Editing a nanobody against an AlpA family phage regulatory protein

The target, an AlpA family phage regulatory protein from Pseudomonadota, has this sequence: MKNETELEKYIRPAQLVKERFVPFSAPTLWRKVKDGNFPKPLKINGITAWPLSVIRAWQQQVSGGAEQEAA

The starting binder is a nanobody of 125 residues: QVQLQESGGGLVQAGGSLRLSCAASGRTFSLLTMGWFRQAPGKEREFVATIWLDLGVAYYTDSVKGRFTISRDNAKNTVYLQMNSLKPDDTAVYYCAAAKNLVFNFENPSYYRYWGQGTQVTVSS

Here is the predicted structure of the unmutated complex.
Amino acid sequence: MKNETELEKYIRPAQLVKERFVPFSAPTLWRKVKDGNFPKPLKINGITAWPLSVIRAWQQQVSGGAEQEAA
Amino acid sequence: QVQLQESGGGLVQAGGSLRLSCAASGRTFSLLTMGWFRQAPGKEREFVATIWLDLGVAYYTDSVKGRFTISRDNAKNTVYLQMNSLKPDDTAVYYCAAAKNLVFNFENPSYYRYWGQGTQVTVSS
Repeated sequence: MKNETELEKYIRPAQLVKERFVPFSAPTLWRKVKDGNFPKPLKINGITAWPLSVIRAWQQQVSGGAEQEAA
Repeated sequence: QVQLQESGGGLVQAGGSLRLSCAASGRTFSLLTMGWFRQAPGKEREFVATIWLDLGVAYYTDSVKGRFTISRDNAKNTVYLQMNSLKPDDTAVYYCAAAKNLVFNFENPSYYRYWGQGTQVTVSS
């Protein structure tokens, strides 16, 4: 196992869809952002991107990752 | 059950600064989103800022961008709102709010389950 400090990765919109971080098309992605059903991206030096950690948190929340919460 | 308690409000001259605090107690490990709303007399409660606690990602309403900063102290289960360059229009009761989920529609107060009682901020000219 390797668990050193890792720099945050930033995922651009085309990569998000093409590499299947999300199961929907680019138009659907932007509709979900507008509707508040997907995290808003950040602007980094004028470039639109999401932190990978934010994408992973969204994936876990929509997949029901909290359904087996320990009491 | 989560309880929220705001502090740090007060009277300040225009151009001044205040730091609001919101301390969470109870079952705080379940919280994923905390934020600030404000309500001026005769107006609807409006979104100010929110932070996704574990991720550290923050969002702001346009009128406070560059002047206000939301932050978290993990050890104290507390979020802060640093308010700089205050204007009379910032006068309001400021409410802390929290939710167990990431709130993506963060400007909508109906997505926040827990609320504090509010702290008054008054900015004089």

The site includes the target's mostly loop stretch from Asp35 to Pro41, the strand residue Leu42, Pro51, a helical face bearing Ser53, Val54, Ala57, Trp58 and Gln61, and the tail ending at Ala71. Both chains are numbered sequentially, without an antibody numbering scheme. Every structure and every change in binding described here is computed, and none is measured. Each candidate is compared with the working design, the best so far. At first this is the starting nanobody, which has no dependable modelled position on the target.

The first candidate carries Y59D in the binder's CDR2, and the predicted outcome for binding is a wash. An aromatic ring gives way to a short, negatively charged side chain, but neither version settles on the target, so there are no contacts to compare. Tyr59 stays.

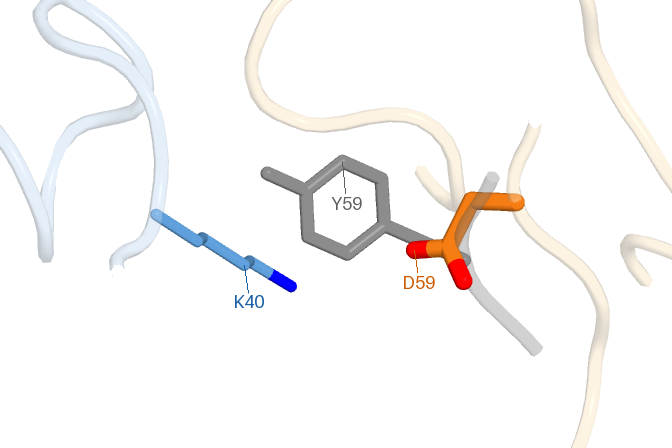
Y59D is shown near target Lys40, with the old side chain in gray, the new one in orange and the target's residues in blue. These views use one predicted model apiece and draw its polar contacts as dashes; only those that persist from model to model count as bonds in the text.

The next candidate pairs F104I with F106L in CDR3, and in the prediction the pair appears detrimental to binding. Both rings become branched aliphatic groups, which remain hydrophobic but offer less flat surface. Again neither design has a trustworthy placement, so contacts cannot explain the loss or assign it to one edit. Both are dropped.

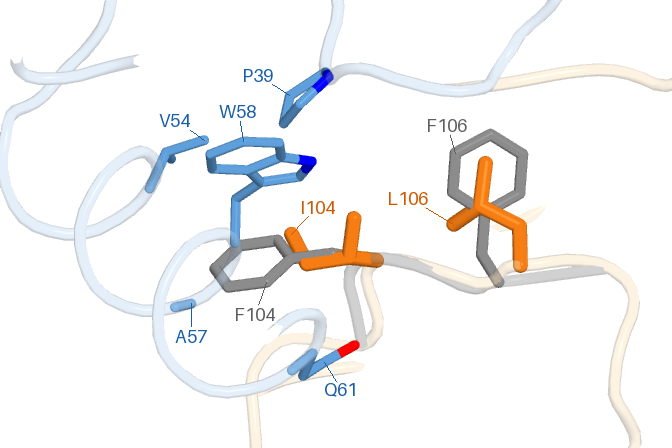
F104I and F106L are shown with target Pro39, Val54, Ala57, Trp58 and Gln61, the old binder laid onto the new pose.

F106I, also in CDR3, is predicted to make the binder superior to the working design. The model now finds a credible pose, in which the binder's Ile106 rests against target Lys40. Lysine has a hydrocarbon stem beneath its charged tip, and a compact hydrophobic group may fit along it more easily than a ring does. F106I is carried forward.

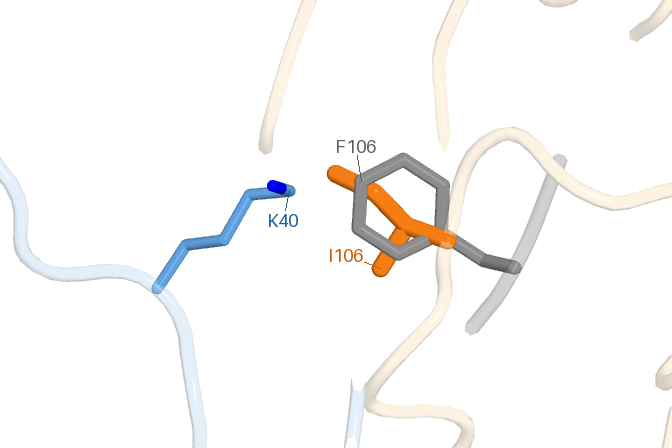
F106I is shown beside target Lys40.

For L55V in CDR2, the computed binding outcome against this new working design is a loss. The binder's Leu55 lies on target Ser53 and Val54, and with valine the pose becomes uncertain again. Valine is one carbon shorter, so this version of the interface may depend on leucine's reach to the helix. Leu55 is retained.

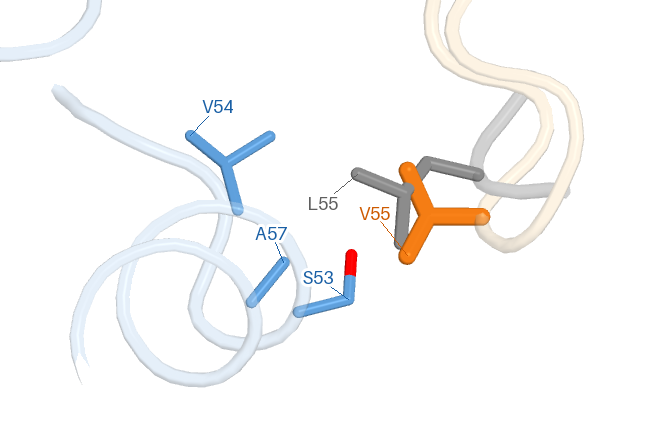
L55V is shown with target Ser53, Val54 and Ala57.

W52Y in CDR2 appears beneficial to predicted binding. The binder's Trp52 touches target Pro39 and Val54, whereas tyrosine keeps only Val54. Elsewhere, however, binder Val57 gains contact with target Pro51, and binder Arg113 with target Ala71. A smaller aromatic ring plausibly lets the neighbouring parts of the binder settle closer, so an edit has to be read across the whole interface. W52Y joins the working design.

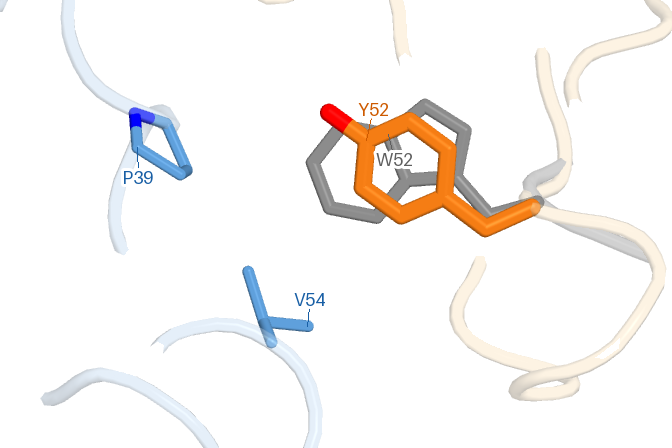
W52Y is shown with target Pro39 and Val54.

Together, N105K and S110G in CDR3 are expected to make the binder far inferior to the working design. The binder's Asn105 sits against target Gly36, and lysine keeps that contact while also reaching Asp35. Meanwhile, a backbone-to-backbone hydrogen bond between binder Ser110 and target Ala71 disappears with glycine, and binder Tyr111 loses its contact with target Ala70. Glycine may loosen the loop, or lysine may sit poorly despite the nearby acid; the pair cannot separate these possibilities. Neither edit is kept.

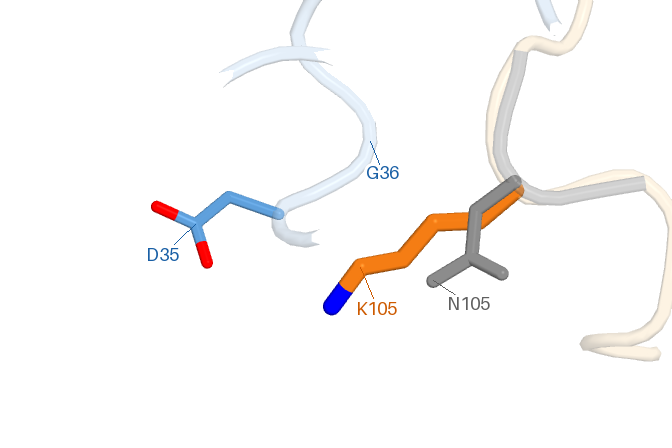
N105K is shown with target Asp35 and Gly36.

The next candidate combines L32K in CDR1 with L53V in CDR2, and the modelled result is a gain in binding. The binder's Leu32 only grazes target Gln61, and lysine makes no lasting contact. Binder position 53 has no consistent contact as either leucine or valine. The contacts do not explain the improvement, and neither edit can take the credit alone. Both are carried forward.

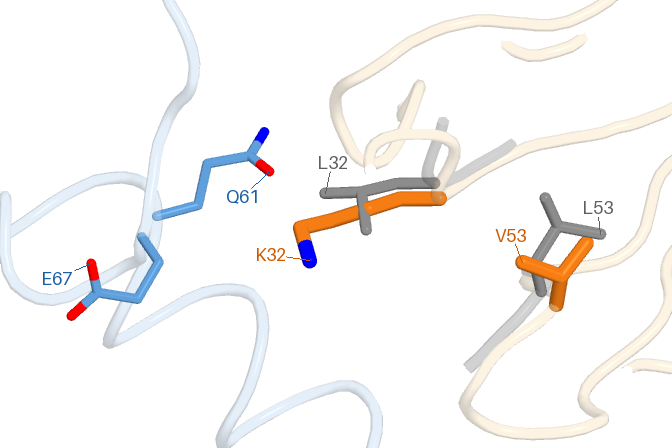
L32K and L53V are shown with target Gln61 and Glu67.

L55V returns on this updated background, where it appears inconsequential for predicted binding. Valine still touches target Ser53 but gives up the contact that leucine has with Val54, and binder Asn105 comes away from target Gly36. The same edit was harmful earlier, which suggests that the intervening edits make the interface more tolerant of a short side chain here. With no gain, Leu55 stays.

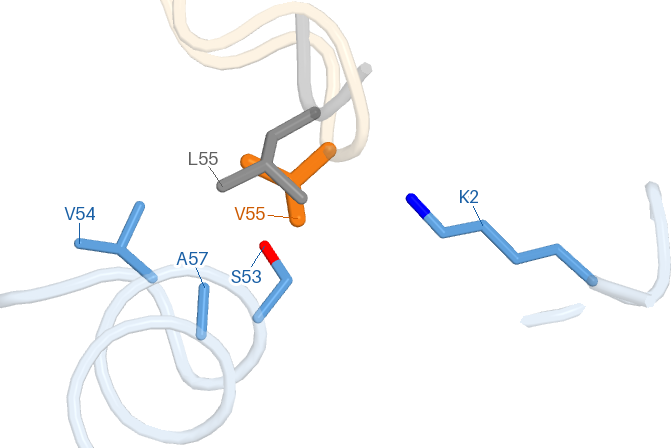
L55V is shown with target Lys2, Ser53, Val54 and Ala57.

L102Y and I106L, both in CDR3, are predicted to leave the binder on par with the working design. The binder's Leu102 nestles against target Ala57 and Gln61, with a backbone hydrogen bond to Gln61. Tyrosine preserves all of this and adds a backbone hydrogen bond to Gln68. Leucine at binder position 106 meets target Lys40 just as isoleucine does. Both positions seem to accept some variation, and the extra bond brings no evident net benefit. The pair is set aside.

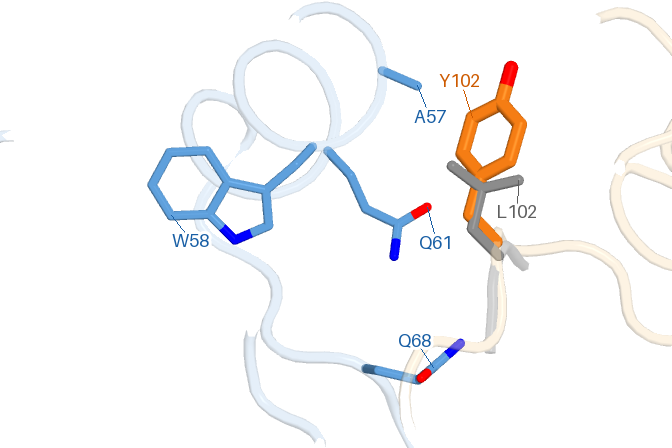
L102Y is shown with target Ala57, Trp58, Gln61 and Gln68.

With R113K in CDR3, the computed binding outcome is a wash. The binder's Arg113 by now only brushes target Ala71, and lysine keeps the positive charge without holding any contact. So light a touch on the end of the target's chain probably contributes little. Arg113 remains.

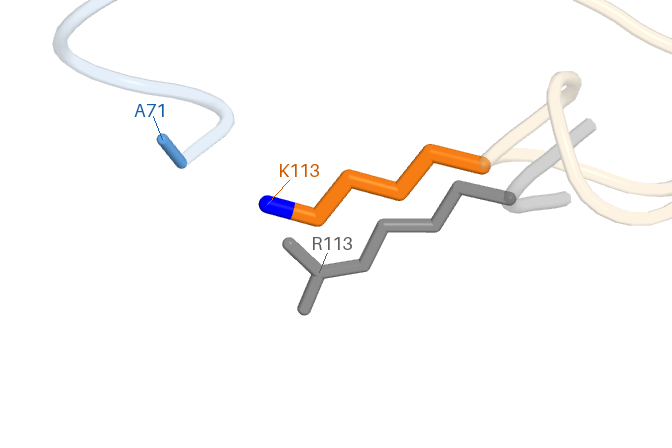
R113K is shown near target Ala71.

Y52S in CDR2 and F104Y in CDR3 together appear severely detrimental to predicted binding. In the working design, binder Tyr52 covers target Val54, while binder Phe104 fits against Gly36, Asn37, Phe38, Pro39 and Trp58. After the edits, the model can no longer place the binder reliably. Serine removes a ring from a hydrophobic contact, and tyrosine brings a hydroxyl into a largely nonpolar niche where it may lack room or a partner. Either or both could be responsible, and both are discarded.

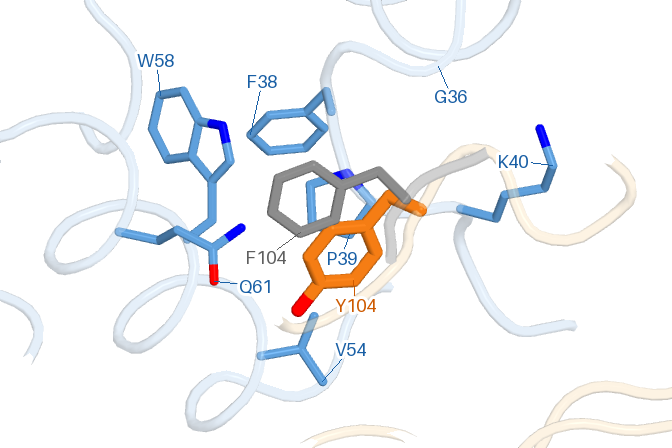
F104Y is shown with target Gly36, Phe38, Pro39, Lys40, Val54, Trp58 and Gln61, the variant laid onto the earlier design's pose.

R27F in CDR1 and L55I in CDR2 are expected to yield a binder on par with the working design. Neither arginine nor phenylalanine at binder position 27 engages the target consistently. Isoleucine at 55 keeps leucine's contacts with target Ser53 and Val54, although binder Val57 slips away from target Leu42. An aliphatic side chain of the same size seems to serve about equally well, and the working design is unchanged.

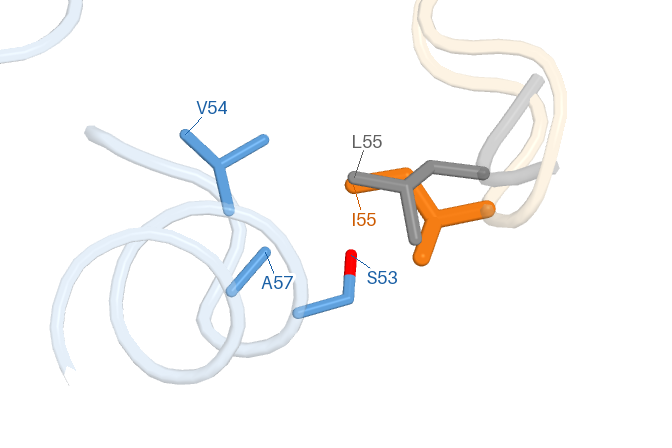
L55I is shown with target Ser53, Val54 and Ala57.

For L55Y in CDR2, the predicted binding outcome is a loss. Tyrosine keeps target Ser53 but trades Val54 for Ala57, about a turn along the helix. Losing Val54 is unlikely to be the whole cause, since valine loses it on this same background without a clear penalty. More likely, the long, rigid ring fits this surface less well than a branched aliphatic group. Leu55 is kept.

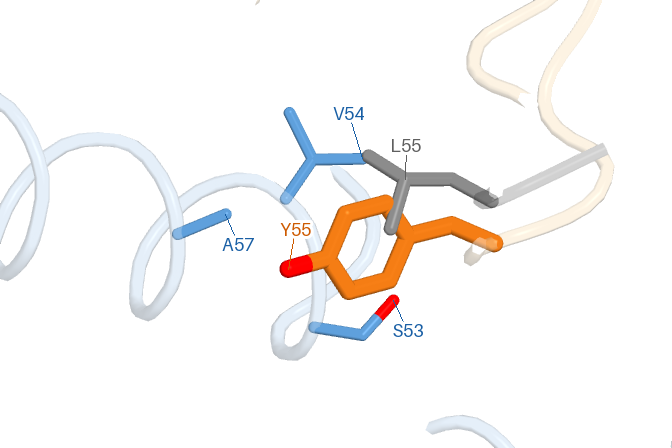
L55Y is shown with target Ser53, Val54 and Ala57.

N101T with L102I, neighbours in CDR3, appears inconsequential for modelled binding. The binder's Asn101 rests on target Gln61, whereas threonine only skims Gln61 and Gln68. Isoleucine at 102 gives up leucine's packing against Gln61, but retains Ala57 and the backbone hydrogen bond to Gln61, and adds one to Gln68. The small losses and gains may offset each other. Neither edit is adopted.

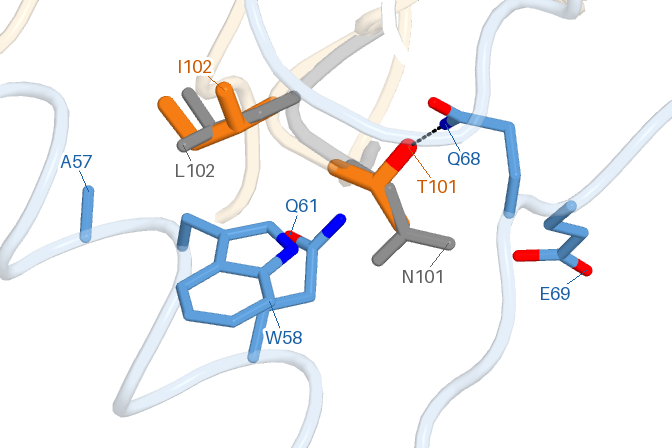
L102I and N101T are shown with target Ala57, Trp58, Gln61, Gln68 and Glu69.

K100N in CDR3 is predicted to put the binder level with the working design. The binder's Lys100 makes only glancing contact with target Glu69, and asparagine has no persistent partner. Opposite charges can look important, but a loose pairing exposed to water is often worth little, as seems true here. Lys100 stays.

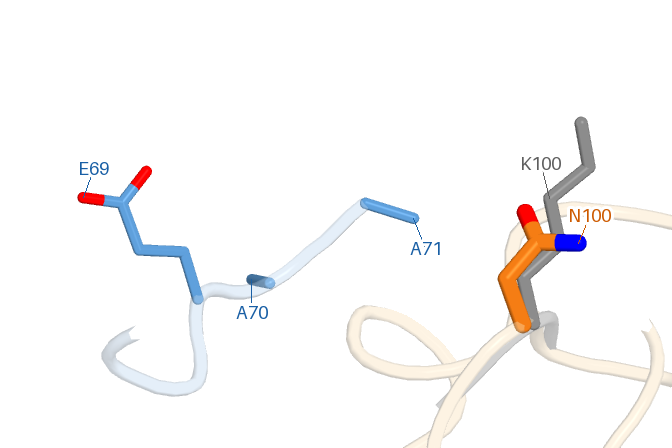
K100N is shown with target Glu69, Ala70 and Ala71.

For R27Y in CDR1, the computed binding outcome is a wash. Neither side chain maintains contact with the target, just as with phenylalanine earlier. This binder position seems to lie outside the interface, and Arg27 is left in place.

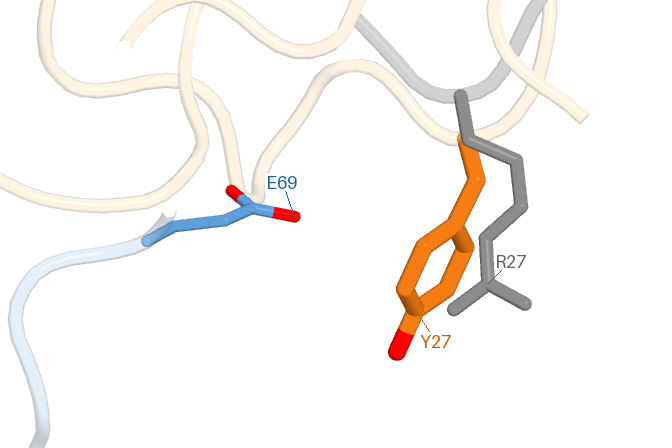
R27Y is shown with target Glu69.

The best design overall carries L32K, W52Y, L53V and F106I. It is predicted to bind far better than the starting nanobody, and its interface is modelled with confidence.

Its sequence is: QVQLQESGGGLVQAGGSLRLSCAASGRTFSLKTMGWFRQAPGKEREFVATIYVDLGVAYYTDSVKGRFTISRDNAKNTVYLQMNSLKPDDTAVYYCAAAKNLVFNIENPSYYRYWGQGTQVTVSS

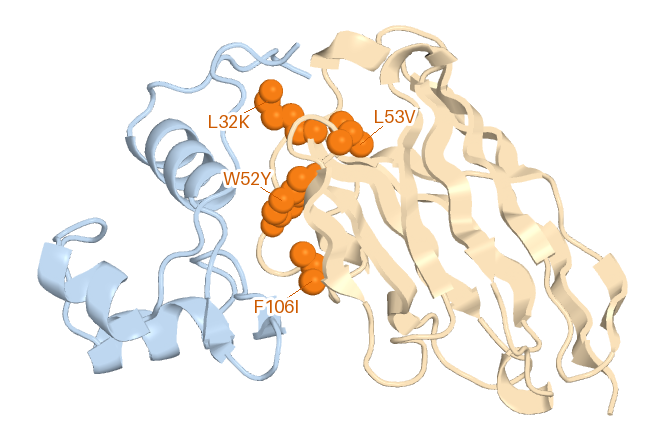
The whole final complex is shown with the target in pale blue, the binder in pale orange and the side chains that differ from the start as orange spheres.

The predictions favor a largely hydrophobic interface built from CDR2 and CDR3. In CDR3, binder Phe104 spans the target's Gly36 to Pro39 loop and Trp58, with Asn105 beside it on Gly36. Position 106 favors a branched aliphatic residue against target Lys40, with isoleucine preferred to phenylalanine. Binder Asn101 and Leu102 meet the helix around Ala57 and Gln61, and every hydrophobic residue tried at 102 keeps the backbone hydrogen bond to Gln61.

In CDR2, the predictions favor tyrosine over tryptophan at 52, against target Val54, and a medium-sized aliphatic residue such as leucine at 55, against Ser53 and Val54. Binder Val57 covers target Leu42, Pro51 and Val54. Binder Tyr59 lies on target Lys40 and Leu42 and hydrogen bonds to the Lys40 backbone, although its only substitution came before there was a reliable pose. Lys32 and Val53 in the binder are favored as a pair, for reasons the contacts do not reveal.

The predictions argue against tyrosine at 55, against relying on valine there, and against the pairs F104I with F106L, Y52S with F104Y, and N105K with S110G. Both candidates that replace Phe104 fare worse, so keeping it is prudent even though it is never edited alone. The edits tried at binder positions 27, 100 and 113 offer no predicted gain, and the models favor preserving the close fit against the target's loop and helix.